Engineer: The target is an acyl carrier protein from Actinomycetes: MSPSPVVRTDAAGIADWLHGRIAAFADLAPDSFTDEARFTDLGFTSVYALVLCGEIEDTFGIEVEPNMIWDYPTVRELAAALAELP

The starting nanobody, numbered sequentially, is: EVQLQASGGGFVQPGGSLRLSCAASGYTDSIRLVGWFRQAPGKEREFVSAIRIRGRIRTYYADSVKGRFTISRDNSKNTVYLQMNSLRAEDTATYYCAPITASSGYGSGADLDYWGQGTQVTVSS

Predicted structure:
Amino acid sequence: MSPSPVVRTDAAGIADWLHGRIAAFADLAPDSFTDEARFTDLGFTSVYALVLCGEIEDTFGIEVEPNMIWDYPTVRELAAALAELP
Amino acid sequence: EVQLQASGGGFVQPGGSLRLSCAASGYTDSIRLVGWFRQAPGKEREFVSAIRIRGRIRTYYADSVKGRFTISRDNSKNTVYLQMNSLRAEDTATYYCAPITASSGYGSGADLDYWGQGTQVTVSS
């Protein structure tokens, strides 16, 4: 039985994962935005922040507050912040 | 298909408490969170609190209610509660509970027909 794909827990791996999840949420082609795009420019609402927090917690086993999404409002910034959590 | 029924509102003096209930007949696999939202006349609907119903239990609060409101889920997991303490006049609003799905966040999550009637909370001396 093949192992499941491993999601990397360094900032680059988290960024790759976030990019893909956001593209899926917003129905965007993955190459239509960069990791520097601000979440508000991608159509994020407080509801999106809650859903994303749940996905992050399910995938990485870390607790995330929704205001962290707004405190680090790009894929690059958020991934870096998440990589620093214990 | 999912029917959420909010109840428990009423009139209360500033500093008082109320406990709201959000009852469901059951949750589909797509529902990840149950959220409380409120809307005062002439204002946009705003997020109040949410609780995860799939995976690890997690709670979320708007900054305006942190330390005063507590969201919880009963052992049967079919009812979510919002305990509101230290109520203020600005908490006056119609409170709605709603399921939160992966798709409900695309900027159109304000489908009021989906959210039902809500329950009125009035904080007044």

Analyst: All structures and outcomes here are predicted by computer, and none has been measured.

Engineer: What do the binder replacements R56Y and R58N do in CDR2?

Analyst: The starting design, our template, has no reliable placement on the target, so neither arginine has known partners. The variant ranks worse and also lacks a dependable pose. Losing positive charge may hurt against this acidic target.

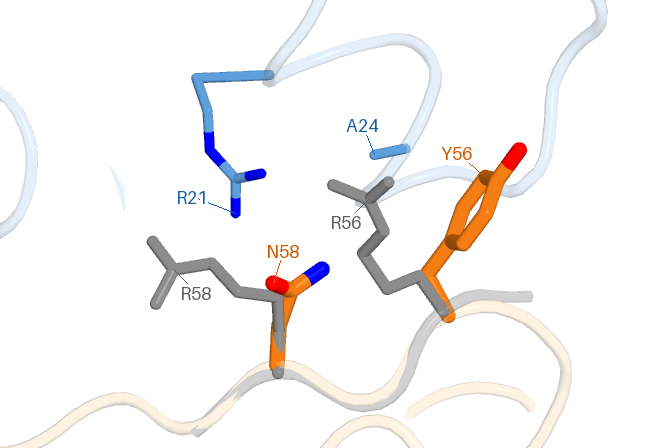
R56Y and R58N near target R21 and A24, with the old binder overlaid on the new pose; old side chains are gray, new ones orange and target residues blue. Each close-up shows one of several predicted models, with close polar atoms joined by dashes; the text counts only contacts that most of the models share.

Engineer: What about A50Q in CDR2 with Y106F in CDR3?

Analyst: Neither old residue has established contacts. This scores below the template, and with placement still uncertain, I cannot blame either the larger glutamine or the lost hydroxyl.

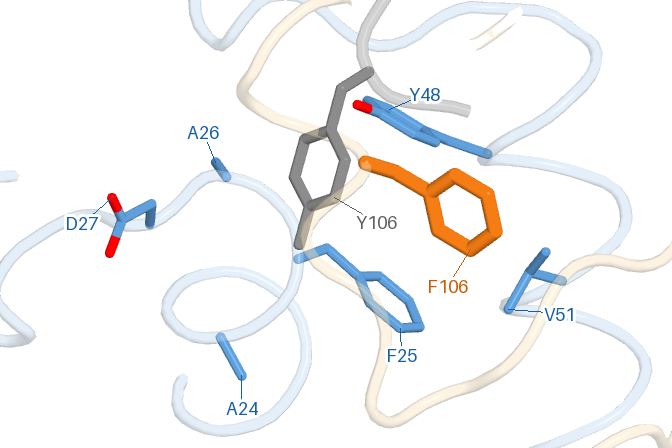
Y106F with target F25, Y48 and V51.

Engineer: And R58D, with S104K and G105R in CDR3?

Analyst: Again the old partners are unknown. Predicted affinity falls, and no trustworthy pose emerges. Net positive charge is unchanged, so where the charges sit may matter.

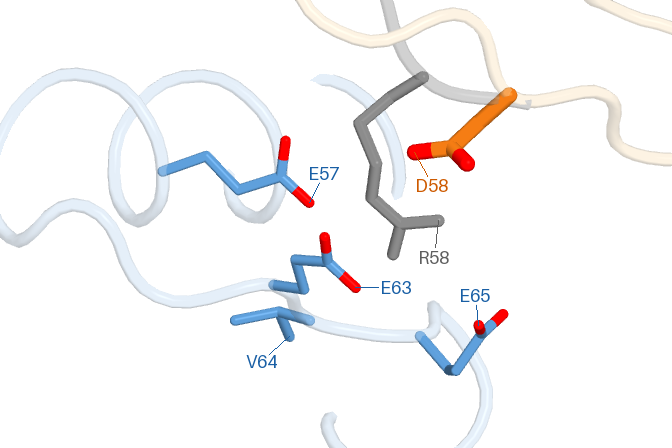
R58D with target E57, E63, V64 and E65.

Engineer: How does the milder set R52K in CDR2, S104T and G105A fare?

Analyst: From positions without assignable contacts, it scores about level with the template. Keeping the charge and adding two methyl groups leaves the binding mode unresolved.

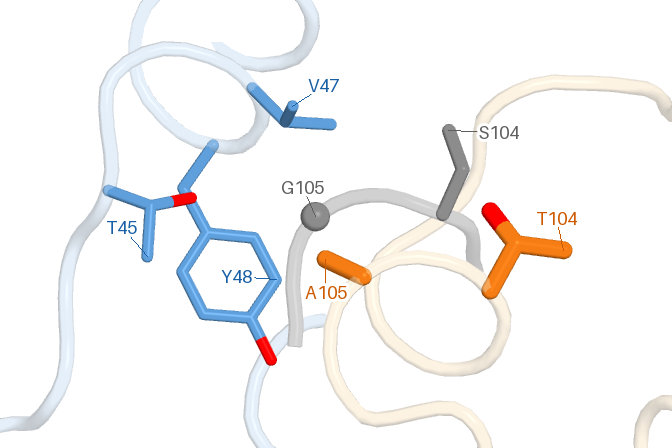
S104T and G105A with target T45, V47 and Y48.

Engineer: Take I100V and S104I, both in CDR3.

Analyst: Their original partners are undetermined, and the ranking hardly moves. Trimming one hydrophobic side chain while adding another yields no convincing interface.

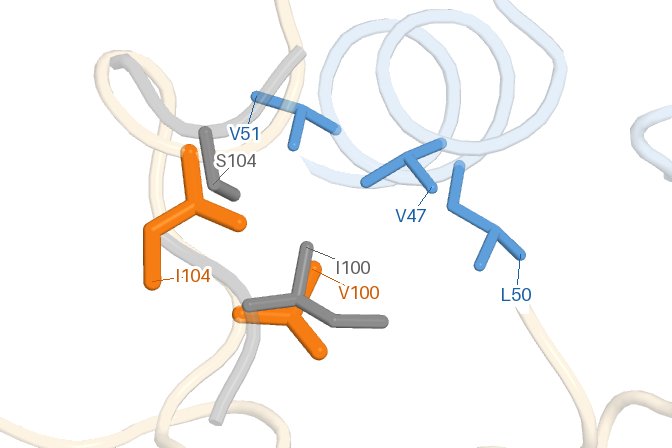
I100V and S104I with target V47, L50 and V51.

Engineer: What happens with T101S and G107D in that loop?

Analyst: Neither starts with a known contact. Predicted affinity stays about the same despite the added acid, and the pose remains doubtful.

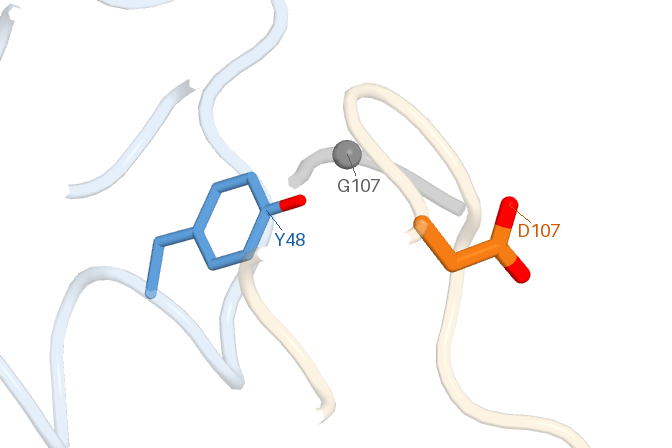
G107D near target Y48, with the old binder overlaid on the new pose.

Engineer: And Y106M with G107S?

Analyst: Once more there are no old contacts to cite. The variant ranks alongside the template, with the flexible methionine and small serine bringing no clear placement.

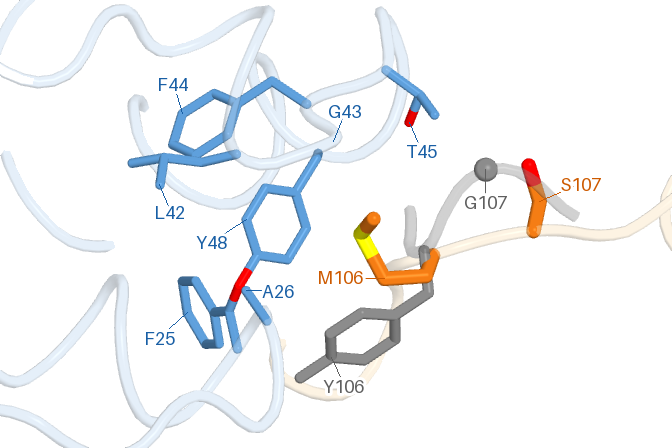
Y106M and G107S with target F25, T45 and Y48.

Engineer: Suppose L33T in CDR1 accompanies R58D.

Analyst: Both old residues lack defined partners. It ranks worse, still without a reliable pose. Every variant so far that removes binder R58 has dropped, which suggests that arginine matters, though it never changes alone.

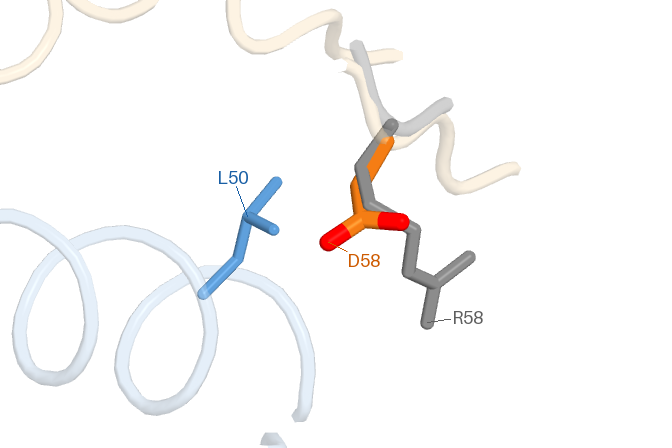
R58D near target L50, with the old binder overlaid on the new pose.

Engineer: What about L33R with G105A?

Analyst: Neither the leucine nor the glycine has an assigned partner. Predicted affinity rises, and this becomes the template. A credible pose appears: binder R33 lies against target G54 and forms salt bridges with E57 and D58, while binder A105 rests on target V47 and Y48. G105A was in an earlier neutral variant, so the arginine's match to those acids plausibly makes the difference, though the alanine may help.

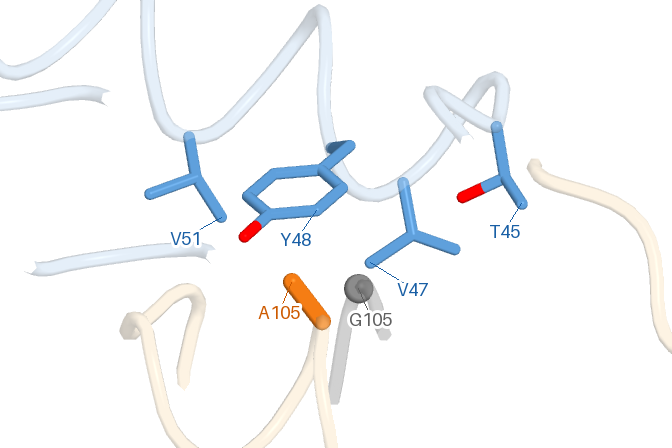
G105A with target T45, V47, Y48 and V51.

Engineer: What do R52K and I100L do on that background?

Analyst: Binder R52 pairs with target E57, and I100 touches target L50 and V51. The variant scores above the template and replaces it. K52 reaches target E57, E63 and E65, while L100 keeps L50.

The pose shifts too. Binder R33 trades target G54 and D58 for E65 and the V64 backbone, binder R32 settles against target E57, and framework F37 leaves target V47. Broader charge pairing may explain the gain, but I cannot separate the replacements.

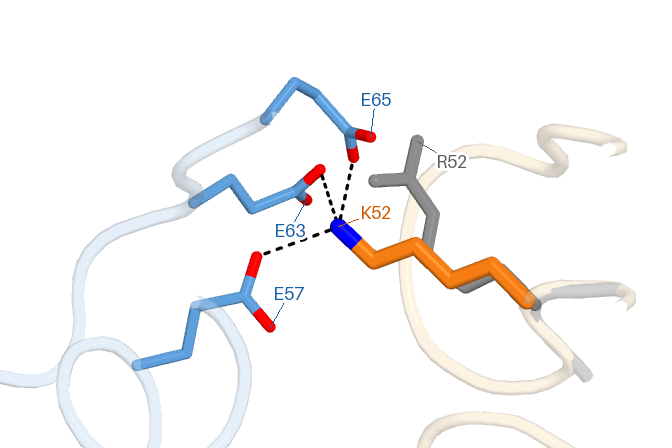
R52K with target E57, E63 and E65, with the old binder overlaid on the new pose.

Engineer: Next, consider R32K in CDR1, with Y106R and L112D in CDR3.

Analyst: Binder R32 bridges to target E57 and D58, Y106 leans on target F25 and Y48, and L112 has no lasting contact. This ranks better, so all three carry forward. K32 retains only D58, R106 only F25, and D112 stays free.

Binder R33 returns to target G54 and D58, releasing V64 and E65. Binder K52 also loses E65, and binder R58 gains target E63. The replaced residues themselves lose contacts, so any benefit may come from this rearranged charge network.

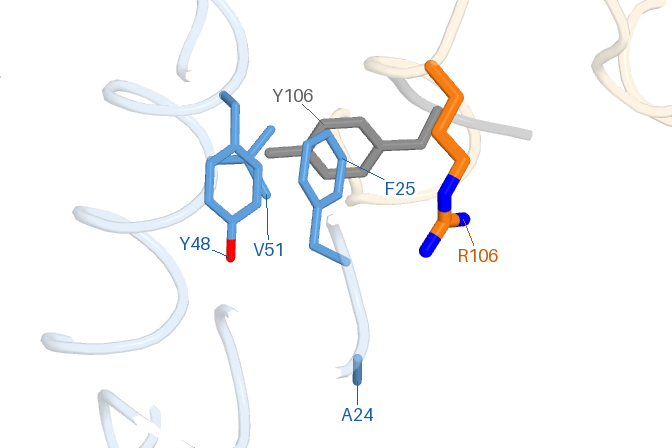
Y106R with target A24, F25, Y48 and V51.

Engineer: How about G107R, S108L and A110L?

Analyst: None of these small CDR3 residues steadily touches the target. Predicted affinity rises, giving a new template. Binder L108 now meets target V47, while R107 and L110 find no stable partner. Binder R58 gains target E57, and both it and K52 lose their E63 salt bridges. Covering the hydrophobic valine is a reasonable explanation, although leucine is not tested alone.

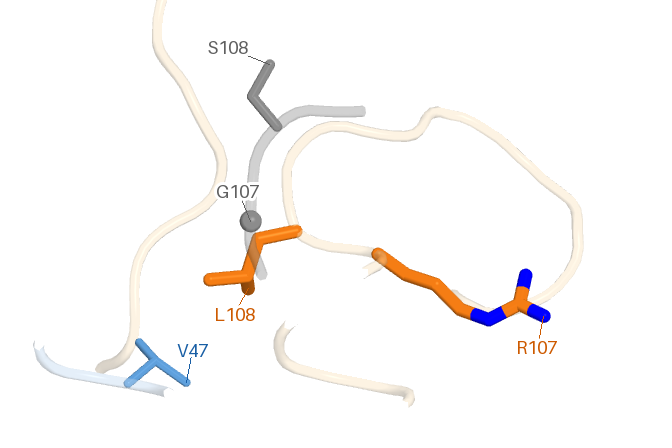
G107R and S108L near target V47, with the old binder overlaid on the new pose.

Engineer: And S103E with S104T?

Analyst: Neither serine holds a persistent contact. The variant ranks better, and both replacements join the template. The new residues make no steady contacts either, but neighbouring A105 picks up target Y48. An effect on loop shape is possible, though the contacts leave the gain largely unexplained.

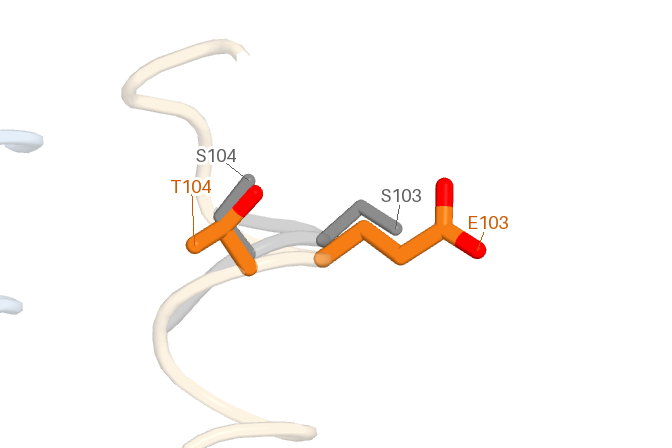
S103E and S104T, with no target residue near enough to draw.

Engineer: What follows from R33N with R58K?

Analyst: Binder R33 touches target G54 and pairs with E57 and D58. Binder R58 bridges to target E57 and E65, rests on E63 and hydrogen-bonds to the V64 backbone. The variant scores below the template.

N33 has no stable contact, while K58 pairs with target E57, E63 and E65 but loses the backbone bond. New contacts from binder R54 to target D58 and binder L100 to target L50 apparently do not compensate. The short, neutral asparagine is the likelier cause, though lysine may contribute.

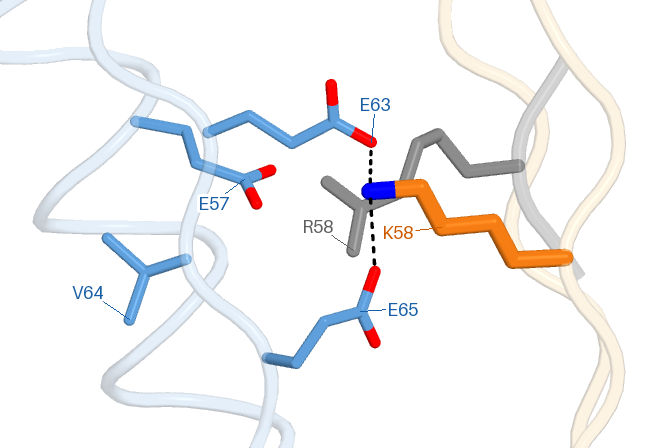
R58K with target E57, E63, V64 and E65.

Engineer: What about L100K and A105P?

Analyst: Binder L100 contacts target V51, and A105 nestles against target F25, V47 and Y48. Predicted affinity falls sharply, and the pose is no longer reliable. Lysine brings charge to a hydrophobic patch, and proline restricts the loop's backbone, so either could be responsible.

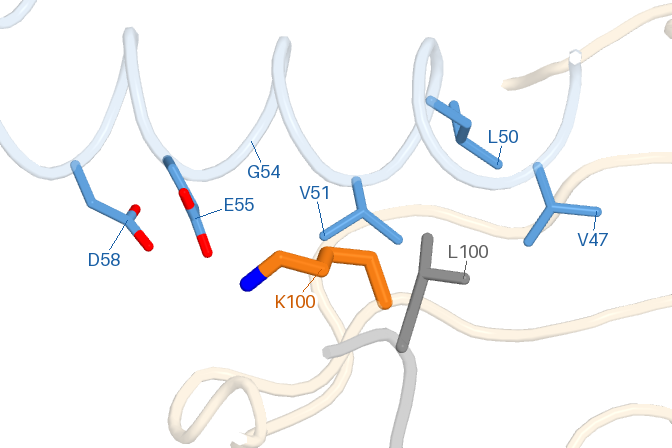
L100K with target V47, L50, V51, G54, E55 and D58.

Engineer: And D29E in CDR1 with L100I?

Analyst: Binder D29 has no steady partner, and L100 sits on target V51. This ranks far worse. E29 stays free, I100 touches target L50 and V51, and binder A102 gains target F25, so the contacts do not explain the drop. Isoleucine's branching near the backbone might suit the altered loop poorly, but an earlier template docked with it, and D29E could matter.

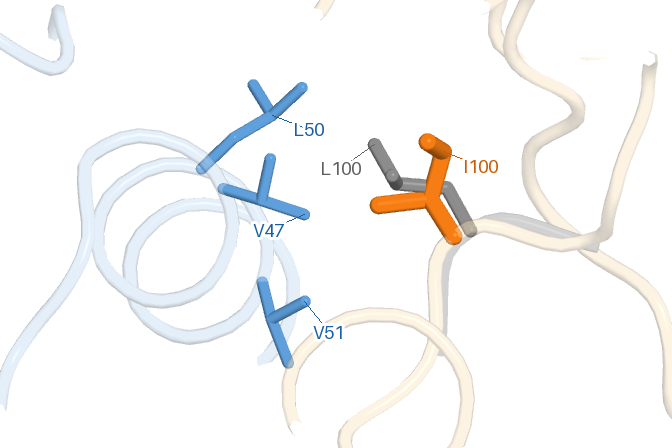
L100I with target V47, L50 and V51.

Engineer: How do A105L and R106F compare?

Analyst: Binder A105 touches target F25, V47 and Y48, and R106 also touches F25. The variant scores below the template. L105 keeps V47 and Y48 but swaps F25 for V51, and F106 finds no lasting partner.

Binder L108 loses target V47, and binder R58 loses target E57 and its packing against E63. Binder K52, Y60 and L100 gain target E63, E65 and L50 respectively. The bulkier leucine may displace the loop, though the lost arginine could matter too.

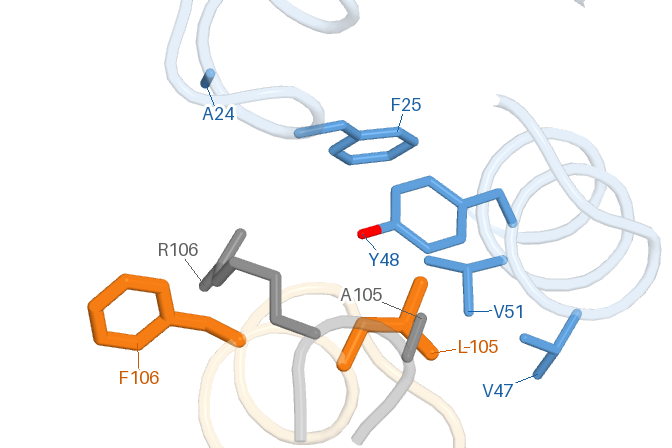
A105L and R106F with target F25, V47, Y48 and V51.

Engineer: Which design comes out best overall?

Analyst: The template completed by S103E and S104T ranks far better than the start, with moderate confidence in its predicted interface. Its sequence is: EVQLQASGGGFVQPGGSLRLSCAASGYTDSIKRVGWFRQAPGKEREFVSAIKIRGRIRTYYADSVKGRFTISRDNSKNTVYLQMNSLRAEDTATYYCAPLTAETARRLGLDDDYWGQGTQVTVSS

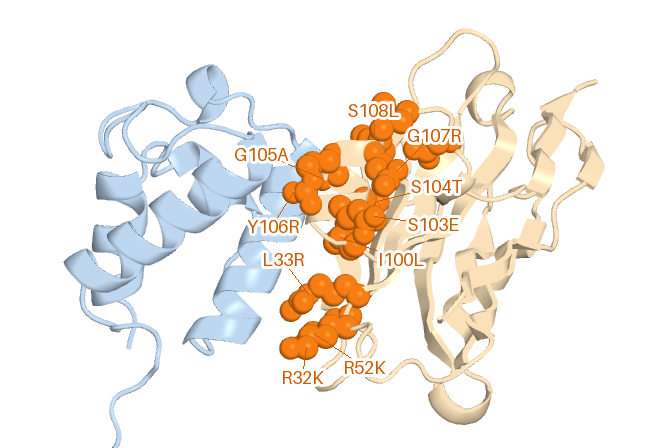
The final complex, with the target pale blue, the binder pale orange and side chains that differ from the start as orange spheres.

Engineer: So what does this target want from a binder?

Analyst: The predictions favor long, positive side chains facing its acids. Binder K32, R33 and K52 engage target D58 and E57 on a helix, while binder R56 and R58 reach target loop residues E63 and E65, with R58 also contacting E57 and the V64 backbone.

The hydrophobic patch is best matched by leucine at binder 100 against target V51, leucine at 108 against target V47, and a small alanine at 105 against target F25, V47 and Y48, with binder R106 also on F25. The framework's aromatic F37, F47 and Y60 add cover over target V47, L50 and P66.

The predictions discourage removing positive charge at binder 33 or 58, putting lysine at 100 or returning it to isoleucine, and placing proline or bulky residues at 105. All of these changes come in combination with others, so each individual preference remains an inference.